# Designing a minibinder for a DUF2922 protein, swap by swap

The target is a DUF2922 domain-containing protein from a Clostridiales bacterium.

Target sequence: MKVIVNQSDSVLKVVFSKGFDENNKEVLKTKTLPDLRTSASNEAFYEAAKFMHSMQKHDMKKVTRHEAYELLEDKE

Starting binder: SNTLEELEALIESILSNPDKKEKLKLLDEILKKLKKYEAEFLKIRGDKKKRKELIEKFGGPPSAETIKNLIDGVNAFKKIIRD

Predicted starting complex, target first:
């Protein structure tokens, strides 16, 4: 059996902390950049996240790169 | 309002645009404006009054290094945009 693999566009997610609410629970804000090049390096993705961080005052808590793959049977 | 926050919102709006050619065009227009401001800022080196006026007019960064960091950041976004 042969399987065809189709890679979806990459997504960058950057989590910022907005501080704490009235119940002392940390309030997180996630910025999501969709439709990104699968061939771009992790360094390029992190550089973009650092730029997003530099444009606002909240602490950057986490940077994640997300990939998805569609698997299809090749019935030849 | 804060020019950096306005720039962030504009970039996010551009990146959510489904038209890749339009995204790249708009980012290039931003780069052109930033490079023009960088050149003007550097040209008036040593003139405190003119620099203050330029910073107020630009509504933002007080230094050439900050303007360069913005240019580098827009270029970083261009590097990760889908072809």
């Amino acid at each position: 059996m042969k399987v065809i693999v189709n890679q979806s566009d990459s997504v960058l997610k950057v989590v910022f902390s907005k501080g704490f609410d009235e119940n002392n629970k940390e309030v997180l804000k996630t910025k999501t950049l969709p439709d990104l090049r699968t061939s771009a390096s992790n360094e390029a993705f992190y550089e973009a996240a650092k730029f997003m961080h530099s444009m606002q005052k909240h602490d950057m808590k986490k940077v994640t790169r997300h990939e998805a793959y569609e698997l299809l049977e090749d019935k030849e | 309002s804060n020019t950096l926050e306005e720039l962030e919102a504009l970039i996010e709006s551009i990146l959510s645009n489904p038209d890749k050619k339009e995204k790249l065009k708009l980012l290039d227009e931003i780069l052109k404006k930033l490079k023009k401001y960088e050149a003007e800022f550097l040209k008036i080196r040593g003139d405190k009054k003119k620099r203050k006026e330029l910073i107020e007019k630009f509504g933002g960064p007080p230094s050439a290094e900050t303007i360069k960091n913005l240019i580098d950041g827009v270029n970083a976004f261009k590097k990760i945009i889908r072809d």

Every structure and outcome here is computed, and none is measured by experiment.

## 1. Ile80 to Trp

Problem: Ile80, in the binder's fourth helix, nestles among target Leu36, Ala40, Ala44, Phe45 and Ala48, and its backbone hydrogen-bonds with that of target Arg37. Is swapping it to Trp predicted to be beneficial, detrimental or neutral?

Solution: Detrimental. The model no longer places the binder with confidence, so there are no new contacts to inspect. Trp is probably too bulky for this hydrophobic pocket. The starting binder remains the incumbent, the best design so far.

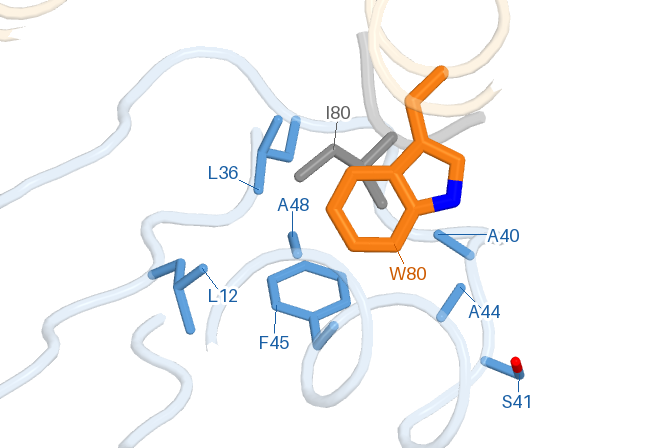
Ile80 to Trp, with the old side chain gray, the new one orange, and target residues including Leu36, Ala44 and Phe45 blue. Throughout, dashed lines are the polar contacts of just the one model drawn; some don't hold up in repeat predictions, and the text doesn't count them.

## 2. Lys79 to Asn, Arg82 to Lys

Problem: The binder's Lys79 grazes target Arg37, Ala40 and Glu47, while its Arg82 forms a salt bridge with target Asp9. Would you call Lys79 to Asn with Arg82 to Lys a predicted gain or loss?

Solution: Seemingly a wash, so the incumbent stays. Asn79 makes a backbone hydrogen bond to target Arg37, and Lys82 keeps the salt bridge, suggesting that either positive side chain can serve.

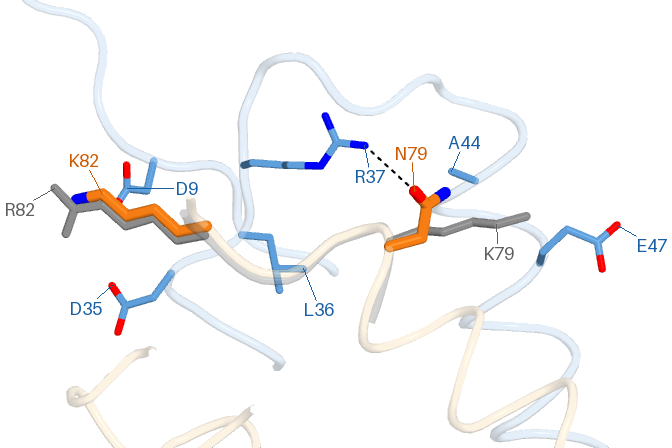
Lys79 to Asn and Arg82 to Lys, with target Asp9, Arg37 and Glu47.

## 3. Leu15 to Ile, Gly60 to Val

Problem: Leu15, in the binder's first helix, rests on Leu33 in a target strand. Binder Gly60 sits in a loop with no lasting target contact. Claim: Leu15 to Ile with Gly60 to Val improves predicted binding. Agree or disagree?

Solution: Agree, and both swaps enter the incumbent. Ile15 still rests on target Leu33 and Val60 stays off the interface, so the contacts explain neither the gain nor which swap supplies it.

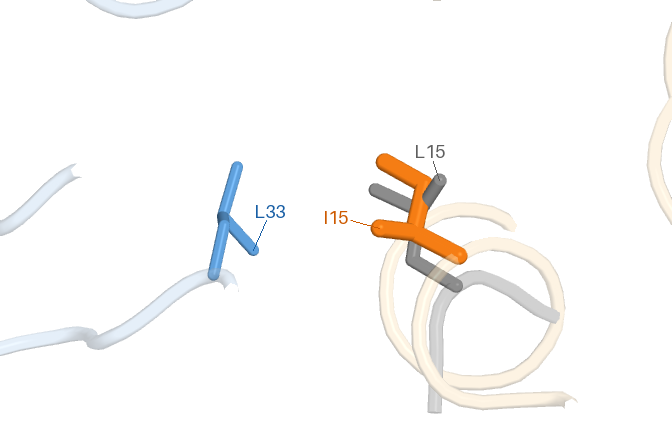
Leu15 to Ile, with target Leu33.

## 4. Ile15 to Thr, Ile80 to Asn

Problem: Binder Ile15 touches target Leu33, and binder Ile80 fills the pocket by target Leu36 and Phe45. Would Ile15 to Thr with Ile80 to Asn make modelled binding worse or better?

Solution: Far worse, with no reliable binding arrangement. Both swaps put polar groups against greasy surfaces, likely giving up bonds to water for little return. Either could be responsible, and neither is kept.

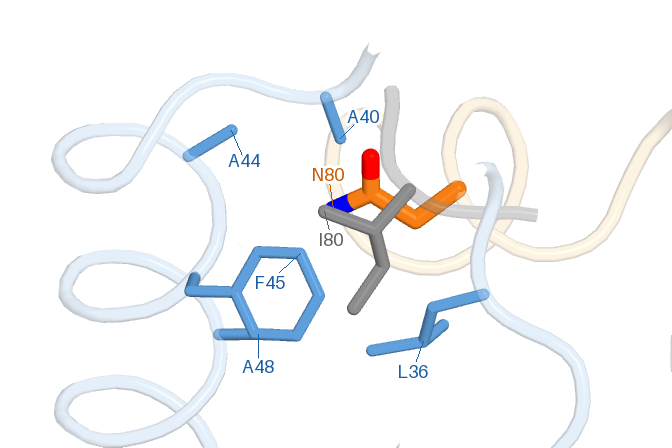
Ile80 to Asn, with target Leu36, Ala44 and Phe45.

## 5. Leu42 to Lys, Ile81 to Val

Problem: Leu42, in the binder's second helix, has no regular target partner, and Ile81, in its tail, only brushes target Arg37. Does Leu42 to Lys with Ile81 to Val leave predicted affinity intact?

Solution: No, predicted affinity drops, and the incumbent stands. Lys42 remains off the interface, while Val81 skims target Leu36 and Arg37. These contacts offer no clear explanation, though a charge at 42 might unsettle the binder's own fold.

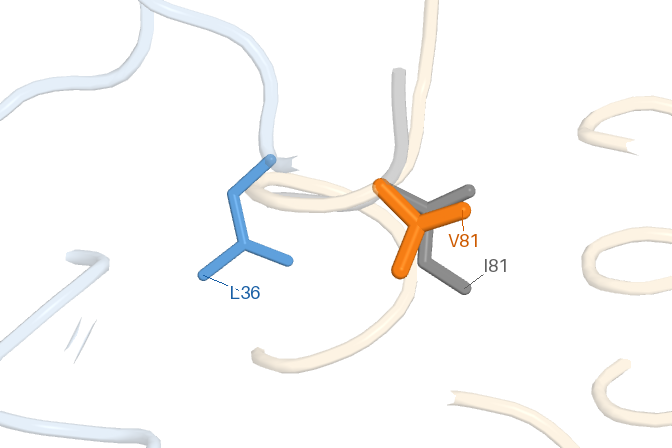
Ile81 to Val, with target Leu36.

## 6. Phe77 to Leu, Ile80 to Phe

Problem: Binder Phe77 spreads across target Leu33, Ala48, Phe51 and Met52, one helical turn from Ile80 in its pocket. Choose a label for the predicted effect of Phe77 to Leu with Ile80 to Phe: beneficial, detrimental or neutral.

Solution: Strongly detrimental, and the pair is dropped. The model cannot settle on a complex. As Trp alone also hurts at 80, an oversized ring there is the likelier cause, but this design cannot separate the swaps.

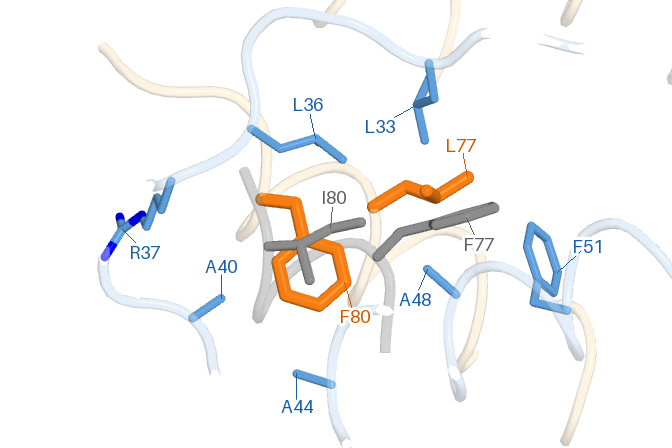
Phe77 to Leu and Ile80 to Phe, with target Leu33, Leu36, Ala48 and Phe51.

## 7. Ala76 to Thr

Problem: Ala76, in the binder's fourth helix, hardly reaches Glu47 on the target's helix. In your view, is Ala76 to Thr a gain or a loss for predicted binding?

Solution: Seemingly neither, so Ala76 stays. Thr76 does lie against target Glu47 and Ala48. There appears to be room for a larger residue, but this small, partly polar one may bury too little to matter.

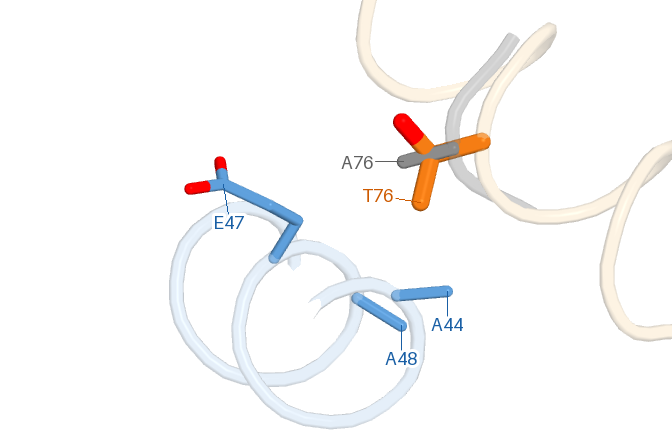
Ala76 to Thr, with target Ala44, Glu47 and Ala48.

## 8. Ala76 to Ile, Phe77 to Leu

Problem: Binder Ala76 just brushes target Glu47, while binder Phe77 covers target Leu33, Ala48, Phe51 and Met52. Claim: Ala76 to Ile with Phe77 to Leu is predicted to beat the incumbent. Agree or disagree?

Solution: Agree, and both swaps carry forward. Ile76 presses against target Glu47 and Ala48, Leu77 keeps only target Phe51, and binder Ile80 loses touch with target Phe45. Shifting hydrophobic bulk from 77 to 76 may seat the helix better, though neither swap earns the credit alone.

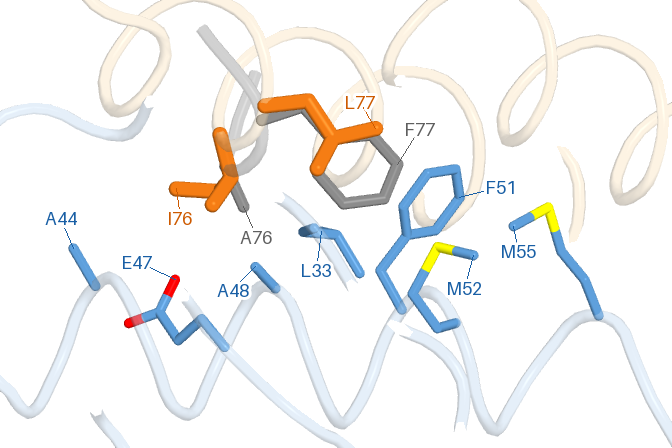
Ala76 to Ile and Phe77 to Leu, with target Glu47, Ala48 and Phe51.

## 9. Glu8 to Asp

Problem: Glu8, in the binder's first helix, forms a salt bridge with target Lys31 and leans on target Met55 and Gln56. Hypothetically, would Glu8 to Asp make the binder worse or better?

Solution: Better, by prediction, and Asp8 joins the incumbent. It keeps the salt bridge and target Met55 but lets go of target Gln56. One carbon shorter, Asp may hold the same charge in place with less flexibility to give up.

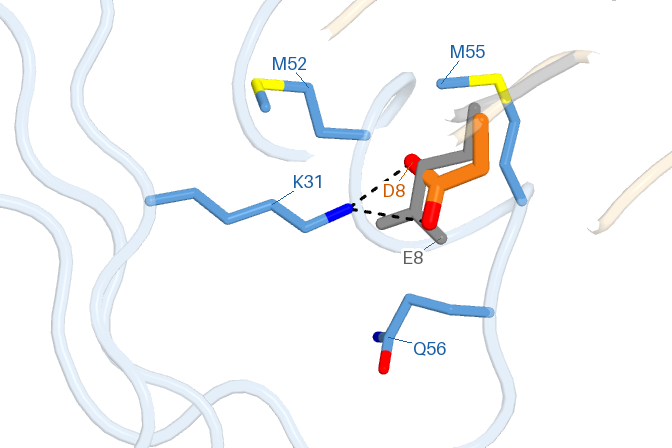
Glu8 to Asp, with target Lys31, Met55 and Gln56.

## 10. Ile15 to Tyr, Leu77 to Thr

Problem: Binder Ile15 sits on target Leu33, and binder Leu77 on target Phe51. Does expected affinity survive Ile15 to Tyr with Leu77 to Thr?

Solution: No, expected affinity falls sharply, and both swaps are discarded. Tyr15 reaches target Lys31, Thr32, Leu33 and Met52, but Thr77 only skims target Leu33, Ala48 and Phe51. Binder Lys20 also loses target Asp9 and Asp35. Thr may underfill a hydrophobic spot, or the Tyr ring may push the partners out of alignment.

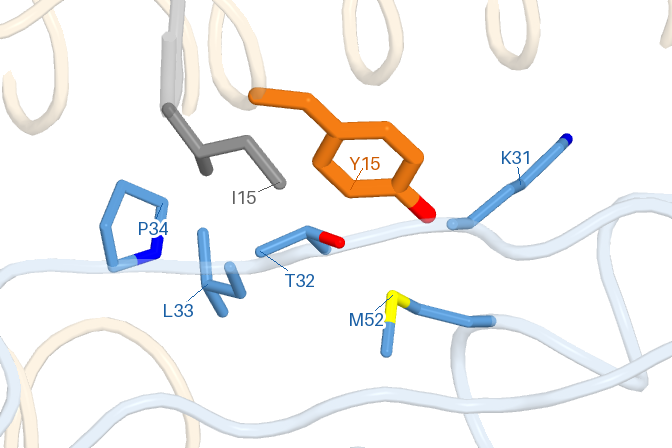
Ile15 to Tyr, with target Lys31, Thr32, Leu33 and Met52.

## 11. Ile11 to Met, Leu77 to Phe

Problem: Ile11, in the binder's first helix, lies against target Phe51 and Met55, and binder Leu77 shares that Phe51. Is Ile11 to Met with Leu77 to Phe predicted to be beneficial, detrimental or neutral?

Solution: Heavily detrimental, so the incumbent holds. Met11 keeps the same partners, and Phe77 regains target Leu33, Ala48 and Met52. However, binder Asp8 slips off target Met55, and binder Lys20 loses its salt bridge to target Asp9. Phe77 is tolerated earlier, so it may crowd the interface only alongside newer residues such as Ile76, or flexible Met11 may be the trouble.

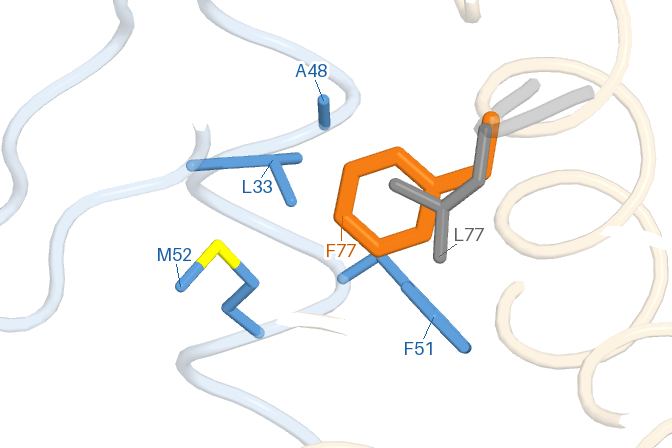
Leu77 to Phe, with target Leu33, Ala48, Phe51 and Met52.

## 12. Glu12 to Arg, Gly73 to Ala

Problem: Binder Glu12 forms a salt bridge with target Lys31, and Gly73, in the binder's fourth helix, just meets target Phe51. Would you expect a gain or a loss from Glu12 to Arg with Gly73 to Ala?

Solution: Seemingly a large loss, with no dependable model of the complex, so neither swap stays. Arg12 would face target Lys31 with a like charge, and the methyl of Ala73 could crowd target Phe51. Either or both may matter.

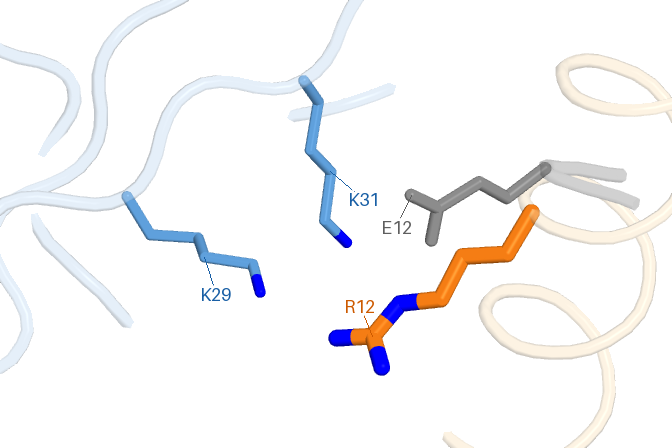
Glu12 to Arg, with target Lys29 and Lys31.

## 13. Asp83 to Gln

Problem: Asp83, the binder's last residue, makes a salt bridge with Arg37 in a target loop. Claim: Asp83 to Gln gives a better predicted binder than the incumbent. Agree or disagree?

Solution: Disagree; it is about equal, and Asp83 remains. Gln83 finds no stable target partner. A salt bridge at a chain end, probably mobile and wet, seems to be worth little.

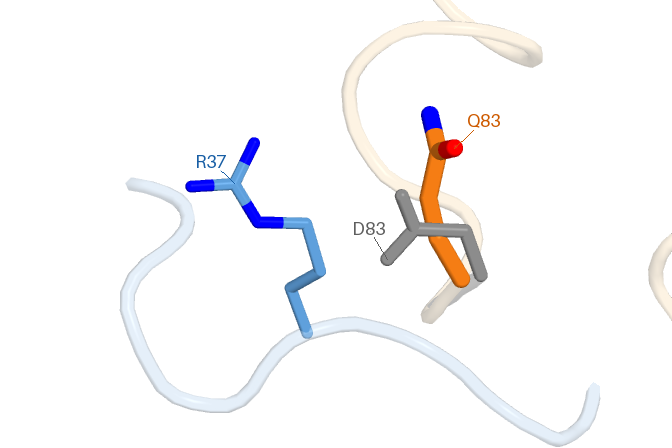
Asp83 to Gln, with target Arg37.

## 14. Asn69 to Leu, Ile81 to Gln

Problem: Binder Asn69 grazes target Phe51, and binder Ile81 now makes a backbone hydrogen bond to target Arg37. Would Asn69 to Leu with Ile81 to Gln make computed binding worse or better?

Solution: Neither, so the incumbent is unchanged. Leu69 still only grazes the ring, and Gln81 keeps the backbone bond, which needs no particular side chain. Binder Ile80 gains target Ala44 and Phe45, while binder Lys20 and Lys23 lose their links to target Asp35, and Lys20 to target Asp9. These shifts may cancel out.

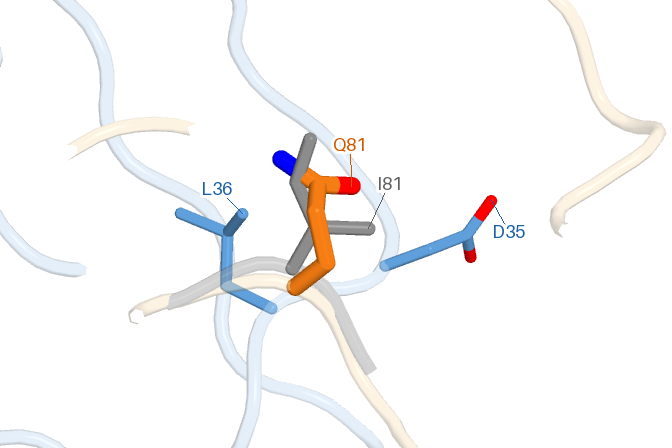
Ile81 to Gln, with target Asp35 and Leu36.

## 15. Lys20 to Gln, Leu70 to Met

Problem: Lys20, in the binder's second helix, forms a salt bridge with target Asp9 and touches target Asp35. Leu70, in the fourth, now scarcely meets target Phe51. Does Lys20 to Gln with Leu70 to Met leave predicted affinity intact?

Solution: No, predicted affinity actually increases, and both swaps enter the incumbent. Gln20 hydrogen-bonds to the backbone of target Asp35, and Met70 reaches target Ser54 and Met55. The first helix's contacts shift too: binder Leu4 and Asp8 meet target Gln56, and binder Ile15 trades target Leu33 for Lys31. Met's longer reach and Gln's amide may each help.

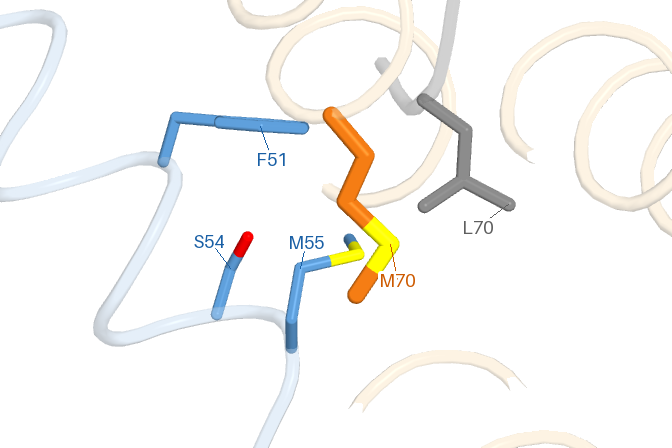
Leu70 to Met, with target Phe51, Ser54 and Met55.

## 16. Leu7 to Thr, Asp8 to Glu

Problem: Binder Leu7 rests on target Met55. Binder Asp8 has a salt bridge to target Lys31, a backbone hydrogen bond with target Met55 and contact with target Gln56. Label the predicted effect of Leu7 to Thr with Asp8 to Glu: beneficial, detrimental or neutral?

Solution: Detrimental, and neither swap is kept. Thr7 falls out of contact, Glu8 merely leans on target Met55, and binder Leu4 loses target Met55 and Gln56. The start of the helix appears to loosen. This fits the earlier preference for Asp8, though the smaller, polar Thr7 may contribute.

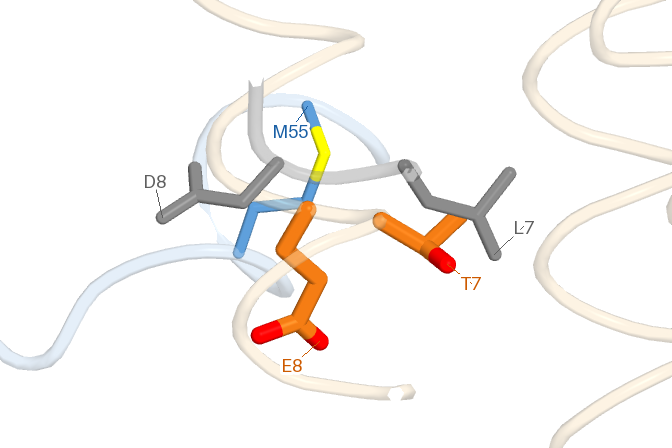
Leu7 to Thr and Asp8 to Glu near target Met55, with the old binder laid onto the new pose.

## What the predictions favor

Design 15 is the best overall, with a confidently modelled interface and far better predicted binding than the start. It carries Asp8, Ile15, Gln20, Val60, Met70, Ile76 and Leu77.

Final binder: SNTLEELDALIESIISNPDQKEKLKLLDEILKKLKKYEAEFLKIRGDKKKRKELIEKFGVPPSAETIKNMIDGVNILKKIIRD

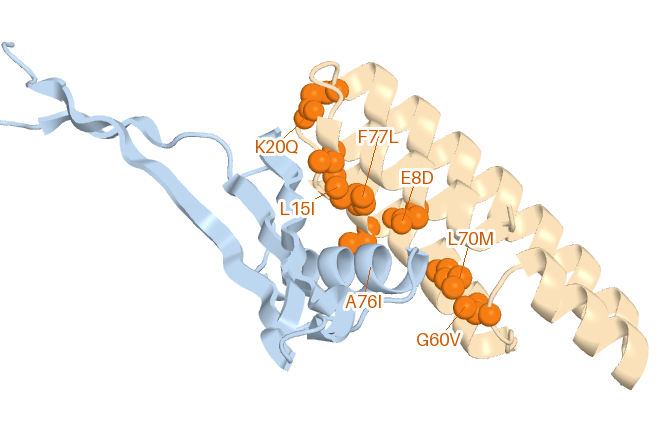
The final complex, with the target pale blue, the binder pale orange and side chains that differ from the start as orange spheres.

The predictions favor a hydrophobic face, mostly aliphatic, against the target's helix. Binder Ile11, Leu27, Ile30, Val74 and Leu77 surround target Phe51, while binder Leu4, Leu7, Ile11 and Met70 cover target Met55. Ile76 with Leu77 is preferred to Ala with Phe. Position 80 favors Ile in the pocket by target Leu36 and Phe45: every design with an aromatic or polar residue there fares worse.

Around this core, the predictions favor acids at binder positions 8 and 12 facing target Lys31, with the shorter Asp at 8. Gln20 suits the backbone of target Asp35, and Arg or Lys at 82 suits target Asp9. Positions 69, 79 and 83 appear more forgiving.

The swaps to avoid, on evidence from paired changes, are Thr at 7, 15 or 77, Tyr at 15, Arg12 with Ala73, Met11 with Phe77, and Lys42 with Val81. Throughout, the predictions favor side chains that fit their site over those that simply touch more of the target.